# Shaping a minibinder for a Bacillus helix-turn-helix protein

The surface covered on this target, a helix-turn-helix domain-containing protein from Bacillus, is largely helical and mixes hydrophobic patches with charged side chains. A 64-residue minibinder lies across it, mainly using its first two helices. All structures and binding effects here are computed, not measured.

Target sequence: MILNLSIEKALVRRIKLIRFINQENRWFRIKEISSHLQITDVTVRKDIELLKEEVMESWSLTIEKGKGVYLEKTLNESLSLVESRILRKSLVLKICEELIFKKNTIHSLSQKLHLQPSSLYTTINKLGKKYTTLV

Starting binder: MRESAKEILDDLFKELKKTKDKELYFALVAFYLEIMGELDGEEEARKVLKEWIEKYGLEEFLKQ

The predicted pose of the binder on its target:
Amino acid sequence: MILNLSIEKALVRRIKLIRFINQENRWFRIKEISSHLQITDVTVRKDIELLKEEVMESWSLTIEKGKGVYLEKTLNESLSLVESRILRKSLVLKICEELIFKKNTIHSLSQKLHLQPSSLYTTINKLGKKYTTLV
Amino acid sequence: MRESAKEILDDLFKELKKTKDKELYFALVAFYLEIMGELDGEEEARKVLKEWIEKYGLEEFLKQ
Repeated sequence: MILNLSIEKALVRRIKLIRFINQENRWFRIKEISSHLQITDVTVRKDIELLKEEVMESWSLTIEKGKGVYLEKTLNESLSLVESRILRKSLVLKICEELIFKKNTIHSLSQKLHLQPSSLYTTINKLGKKYTTLV
Repeated sequence: MRESAKEILDDLFKELKKTKDKELYFALVAFYLEIMGELDGEEEARKVLKEWIEKYGLEEFLKQ
């Protein structure tokens, strides 16, 4: 259900990508990454560009023709912090934070997140329906 | 600011008890199980979630 949102799918995909290239300290060819994740080379390149910003404080990602992708790490950061930075972009997590801590209305939240109110109602209703099946 | 996803989720579960809002509780539970179940496997995700429920006494939301 939640994974049907394009934002959430892309977050999960980027986390899987960074986990894969974090397993070894080496260059990974684009095709190697795309085959592992079962996505296109174009999608891998797009994900890497977003990941460059998401690792920026502590790690760096480099793309180089003929070599692929390289992840350079420091001693002071962990993969979990990078994953957290990616997960903070989750629409569902943002909705939960706003409703739990800030007492926003659905209308004001839709304006803040640049979404249609119907999209927020649909997301909330699907989550409530999911609870019924989890019992 | 360098807050982990674990710290953000911990804060949300801690505050949930005050809300008495079952729909928000189940929204957060559904989010965690779907995302982290895909990333870490459903068994591990359920184990971690159970620890948070116990930590903050959220079992009462499972009753009716």

Each candidate makes substitutions in the baseline, the best binder so far.

## Candidate 1

Q: Is binding lower or higher after changing leucine 24 to phenylalanine, alanine 27 to tyrosine and phenylalanine 31 to arginine?

A: Predicted to be far lower. Originally, binder Leu24 meets target Leu99 and Ile100, binder Ala27 meets target Leu127, and binder Phe31 meets target Ser90, Val92 and Leu93. Burying arginine's charge may be costly, but the variant cannot be placed reliably, and no single substitution can be blamed.

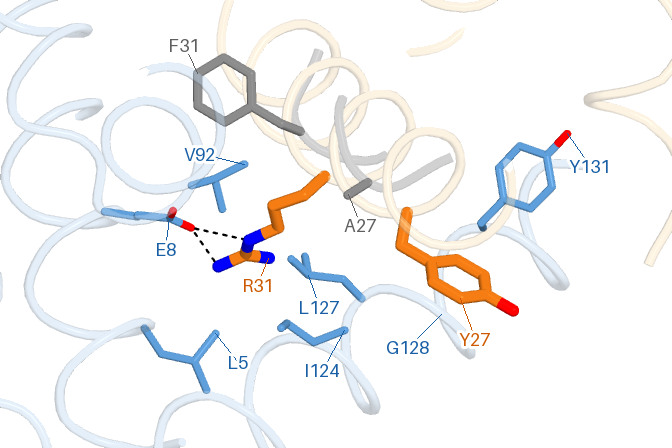
Phenylalanine 31 to arginine and alanine 27 to tyrosine, old side chains gray and new orange, with target residues including Val92 and Leu127 blue. The close-ups each come from a single predicted structure, whose polar contacts are dashed; a bond that most other predictions lack is treated as absent in the text.

## Candidate 2

Q: Is it true that leucine 24 to tyrosine leaves binding unaffected?

A: No, predicted binding drops sharply, with no dependable bound arrangement. The space beside target Leu99 and Ile100 may not accommodate a ring.

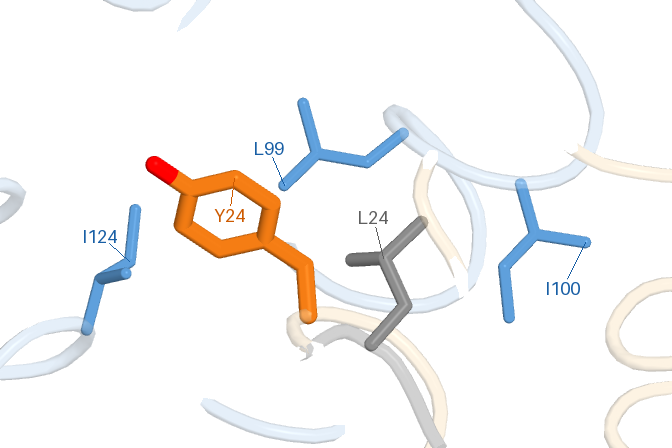
Leucine 24 to tyrosine, overlaid on the earlier pose beside target Leu99 and Ile100.

## Candidate 3

Q: How do leucine 28 to serine, phenylalanine 31 to leucine and leucine 39 to phenylalanine rate together?

A: Very harmful, the prediction suggests. The original side chains touch target Cys96, the Val92 patch, and Val12 and Ile15, respectively. Hydrophobic packing plausibly suffers, though the new contacts are uncertain.

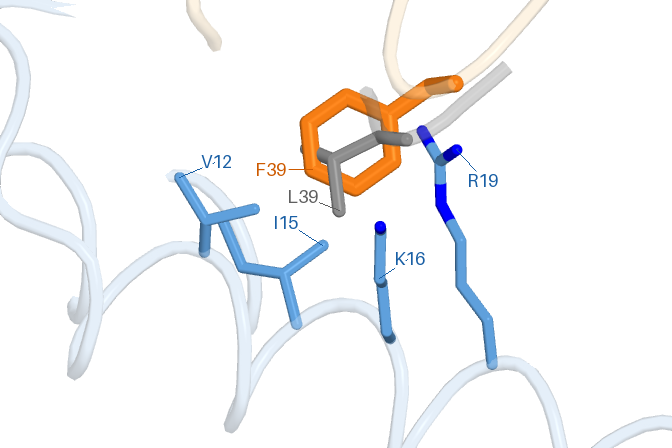
Leucine 39 to phenylalanine near target Val12, Ile15, Lys16 and Arg19.

## Candidate 4

Q: Is binding lower or higher after phenylalanine 31 to alanine?

A: Lower, as modelled, and without a trustworthy placement. A methyl group probably cannot replace the ring against target Ser90, Val92 and Leu93.

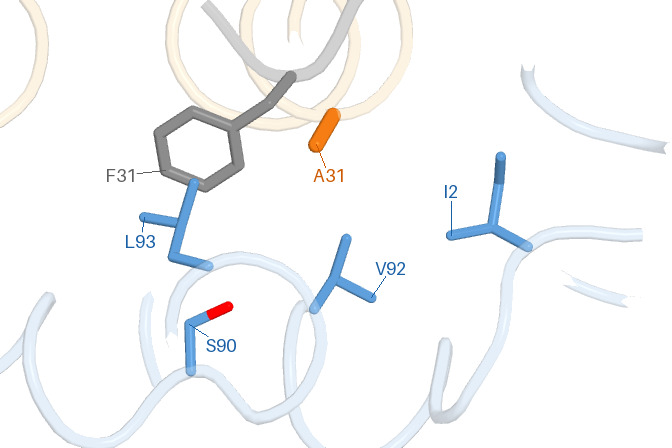
Phenylalanine 31 to alanine near target Ser90, Val92 and Leu93.

## Candidate 5

Q: Do alanine 5 to proline, alanine 27 to phenylalanine and leucine 62 to tyrosine leave binding unaffected?

A: No, predicted binding rises, and all three enter the baseline. Binder Phe27 reaches beyond target Leu127 to Val92, Ile95, Cys96 and Ile124, apparently filling a hydrophobic hollow. Binder Pro5 keeps target Ser84 and adds Ser80 and Glu83, while binder Tyr62 meets target Val135 where leucine had no steady partner. Their individual contributions are unresolved.

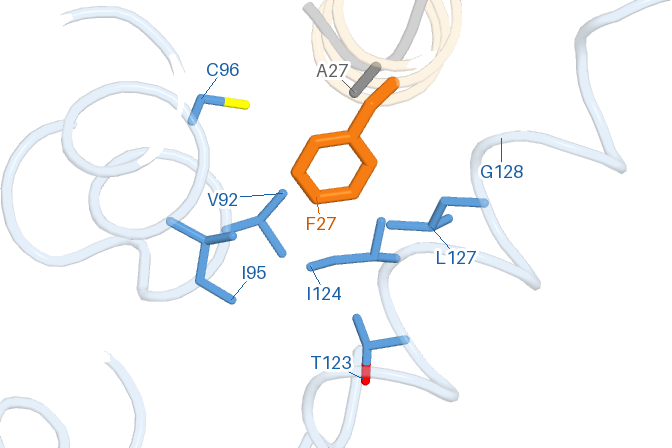
Alanine 27 to phenylalanine among target Val92, Ile95, Cys96, Ile124 and Leu127.

## Candidate 6

Q: How do proline 5 to histidine, leucine 12 to histidine and isoleucine 35 to tyrosine rate?

A: Predicted to be very harmful. In the baseline, these positions lie against target Ser84, Ile100 and Val12, respectively. Larger, more polar rings may fit poorly, but no convincing complex emerges to show which matters.

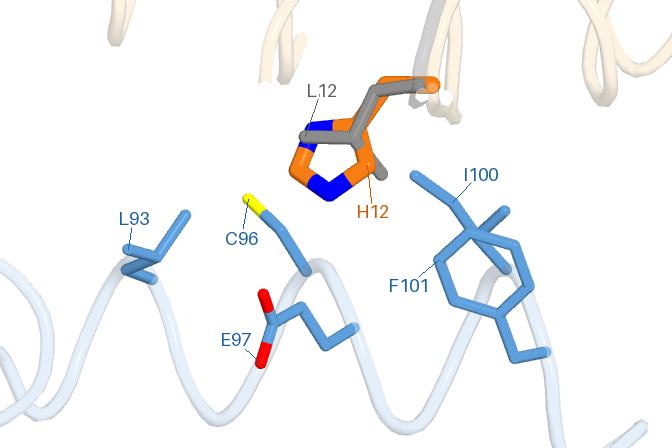
Leucine 12 to histidine near target Glu97, Ile100 and Phe101.

## Candidate 7

Q: Is binding lower or higher after glutamate 3 to asparagine, leucine 16 to phenylalanine and glutamine 64 to glutamate?

A: Far lower, by prediction. Neutral binder Asn3 keeps the backbone hydrogen bond to target Ser84 but loses the salt bridge to Arg88. Binder Phe16 only grazes target Ile100, where leucine packed, and binder position 64 stays marginal. Either loss could contribute.

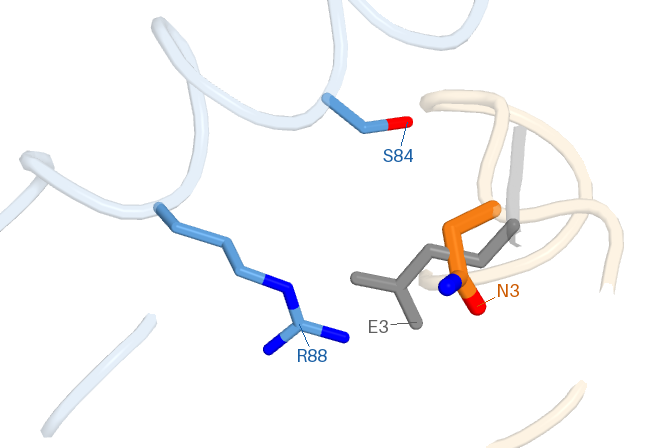
Glutamate 3 to asparagine beside target Ser84 and Arg88.

## Candidate 8

Q: Is it true that leucine 39 to alanine with glutamine 64 to serine leaves binding unaffected?

A: No, computed binding falls steeply, and the binder's position becomes uncertain. Binder Leu39 covers target Val12 and Ile15, whereas binder Gln64 merely brushes the target, so shortening the leucine is the likelier cause.

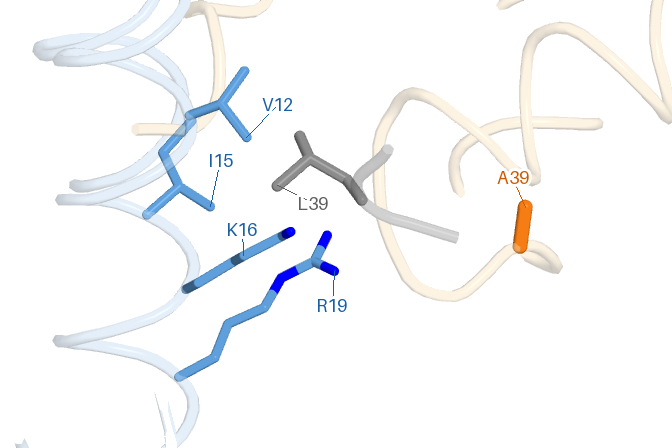
Leucine 39 to alanine, overlaid on the earlier pose near target Val12 and Ile15.

## Candidate 9

Q: How does leucine 24 to phenylalanine rate alone?

A: Very harmful, as modelled, with no reliable fit. Since tyrosine also fares badly, ring bulk beside target Leu99 and Ile100 seems a better explanation than the hydroxyl.

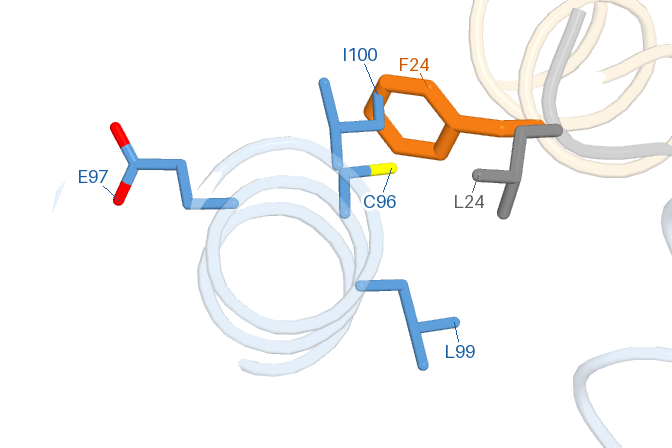
Leucine 24 to phenylalanine, overlaid on the earlier pose beside target Leu99 and Ile100.

## Candidate 10

Q: Is binding lower or higher after glutamate 23 to asparagine?

A: Predicted to be higher, so asparagine joins the baseline. Glutamate has no steady partner, while the shorter, neutral amide hydrogen-bonds to target Asn125, which may explain the gain.

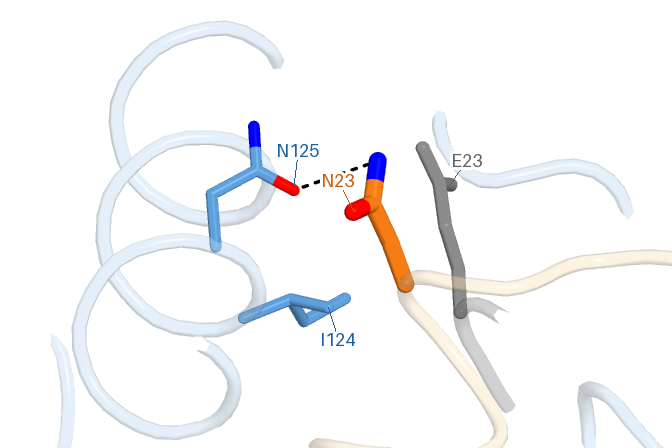
Glutamate 23 to asparagine beside target Ile124 and Asn125.

## Candidate 11

Q: Does asparagine 23 to glutamine leave binding unaffected?

A: Yes, predicted binding is essentially unchanged. The longer amide retains the hydrogen bond to target Asn125 and also touches Ile124, suggesting either length serves. The baseline keeps asparagine.

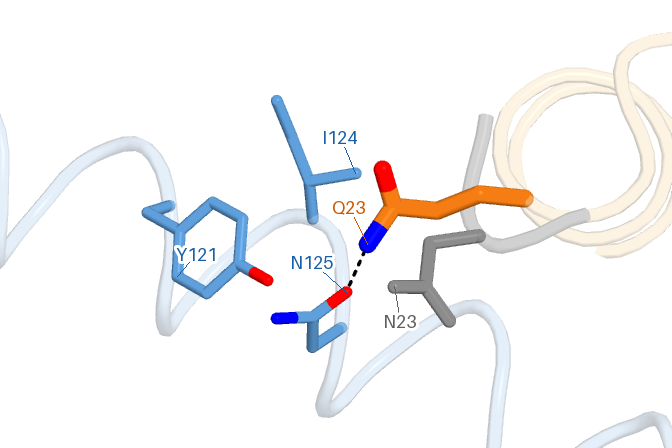
Asparagine 23 to glutamine near target Tyr121, Ile124 and Asn125.

## Candidate 12

Q: How do leucine 16 to valine and arginine 46 to asparagine rate?

A: Beneficial, the prediction suggests, and both are carried forward. Valine rests on target Ile100 as leucine did, while binder position 46 loses a faint contact with target Tyr131. These contacts do not explain the improvement.

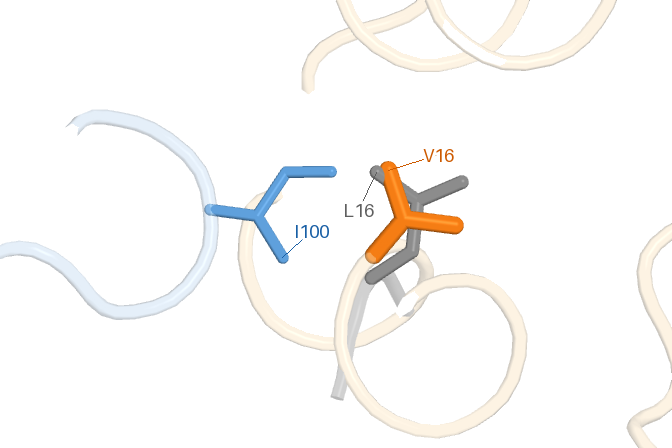
Leucine 16 to valine beside target Ile100.

## Candidate 13

Q: Is binding lower or higher after returning asparagine 46 to arginine?

A: Higher, as computed, making this the baseline. Asparagine lacks a steady contact, but arginine reaches target Val135, probably thanks to its length. Only binder Val16 now differs from candidate 10, so valine earns credit of its own.

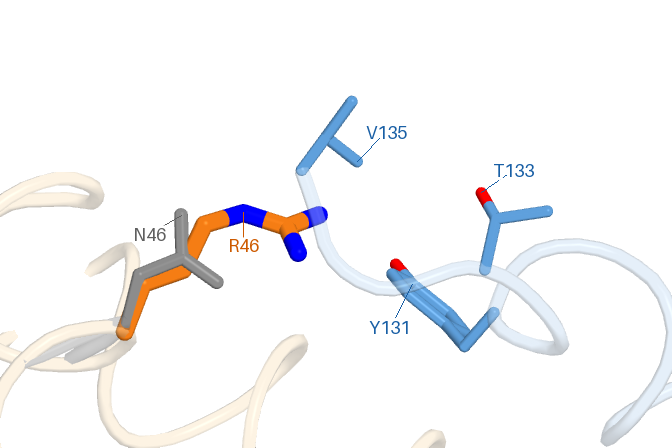
Asparagine 46 to arginine near target Tyr131, Thr133 and Val135.

## Candidate 14

Q: Is it true that alanine 30 to phenylalanine with lysine 50 to arginine leaves binding unaffected?

A: Yes, essentially, in the prediction, so neither is kept. The ring adds target Leu5 and Leu127 to alanine's contact with Tyr131, and binder Arg50 newly skims target Val135. More contact need not mean a better design.

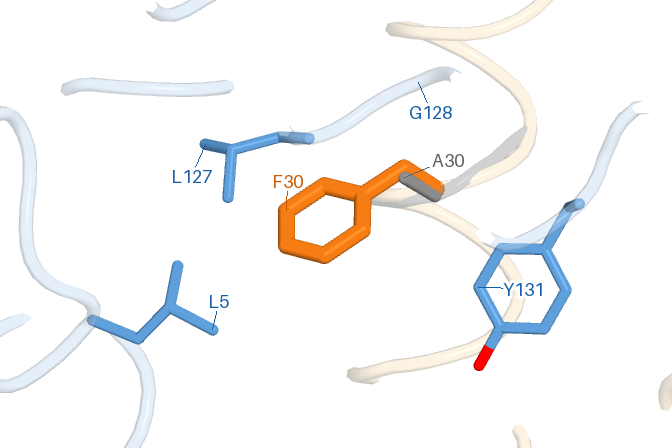
Alanine 30 to phenylalanine near target Leu5, Leu127 and Tyr131.

## Candidate 15

Q: How do alanine 30 to serine and tyrosine 62 to phenylalanine rate?

A: Expected to be harmful. Serine still touches target Tyr131 and hydrogen-bonds to the backbone of Leu127. However, binder position 62 leaves target Thr132, Thr133 and Leu134, and binder Asn23 loses target Asn125. These losses may outweigh the new bond, though neither substitution is tested alone.

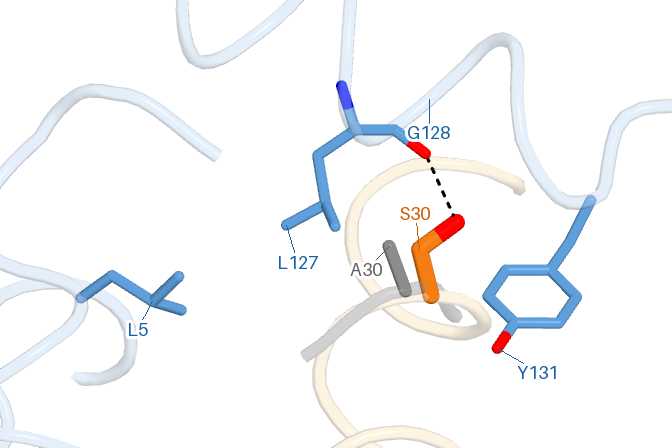
Alanine 30 to serine near target Leu127, Gly128 and Tyr131.

## Candidate 16

Q: Is binding lower or higher after leucine 12 to valine?

A: Neither; predicted binding is about the same, and leucine stays. The shorter valine scarcely reaches target Glu97, Ile100 and Phe101, where leucine packs. Shifts elsewhere, such as binder Leu9 meeting target Leu87, may compensate.

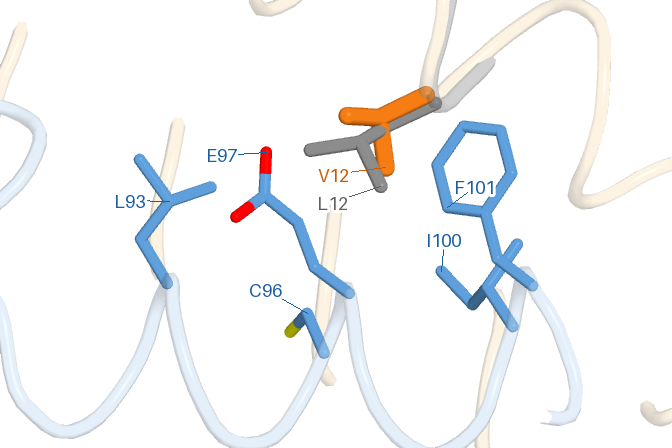
Leucine 12 to valine near target Glu97, Ile100 and Phe101.

## What this target wants

The best design is candidate 13, predicted to bind far better than the start. It carries alanine 5 to proline, leucine 16 to valine, glutamate 23 to asparagine, alanine 27 to phenylalanine and leucine 62 to tyrosine.

Final binder: MRESPKEILDDLFKEVKKTKDKNLYFFLVAFYLEIMGELDGEEEARKVLKEWIEKYGLEEFYKQ

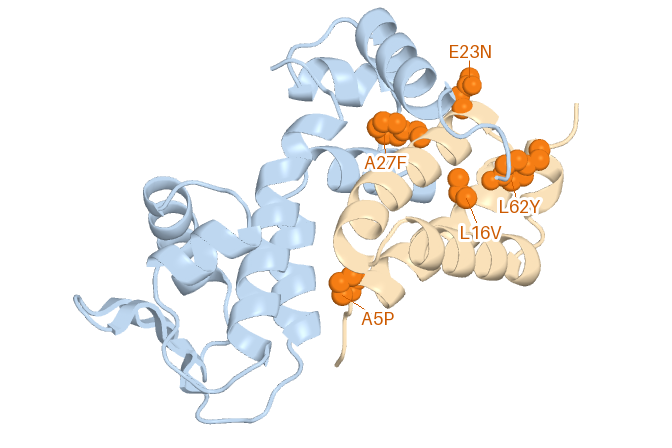
The final complex, target pale blue and binder pale orange, with side chains that differ from the start as orange spheres.

The predictions favor a closely fitted hydrophobic face on the binder's second helix: Leu24 against target Leu99 and Ile100, Phe27 and Phe31 around target Val92, and Leu39 against target Val12 and Ile15. On the first helix, compact Val16 suits target Ile100, while position 12 accepts leucine or valine.

Around this core, they favor an amide at binder position 23 for target Asn125 and arginine at 46 for target Val135. Binder Pro5, Tyr62 and Glu3 also look worth keeping, although, like Phe27, they are judged only in combinations. Binder Glu34, Glu38 and Asp40 form modelled salt bridges to target Lys130, Lys16 and Arg19, but are never varied.

The predictions argue most directly against aromatic rings at binder position 24 and alanine at 31, and more tentatively against replacing Leu39 or enlarging position 16.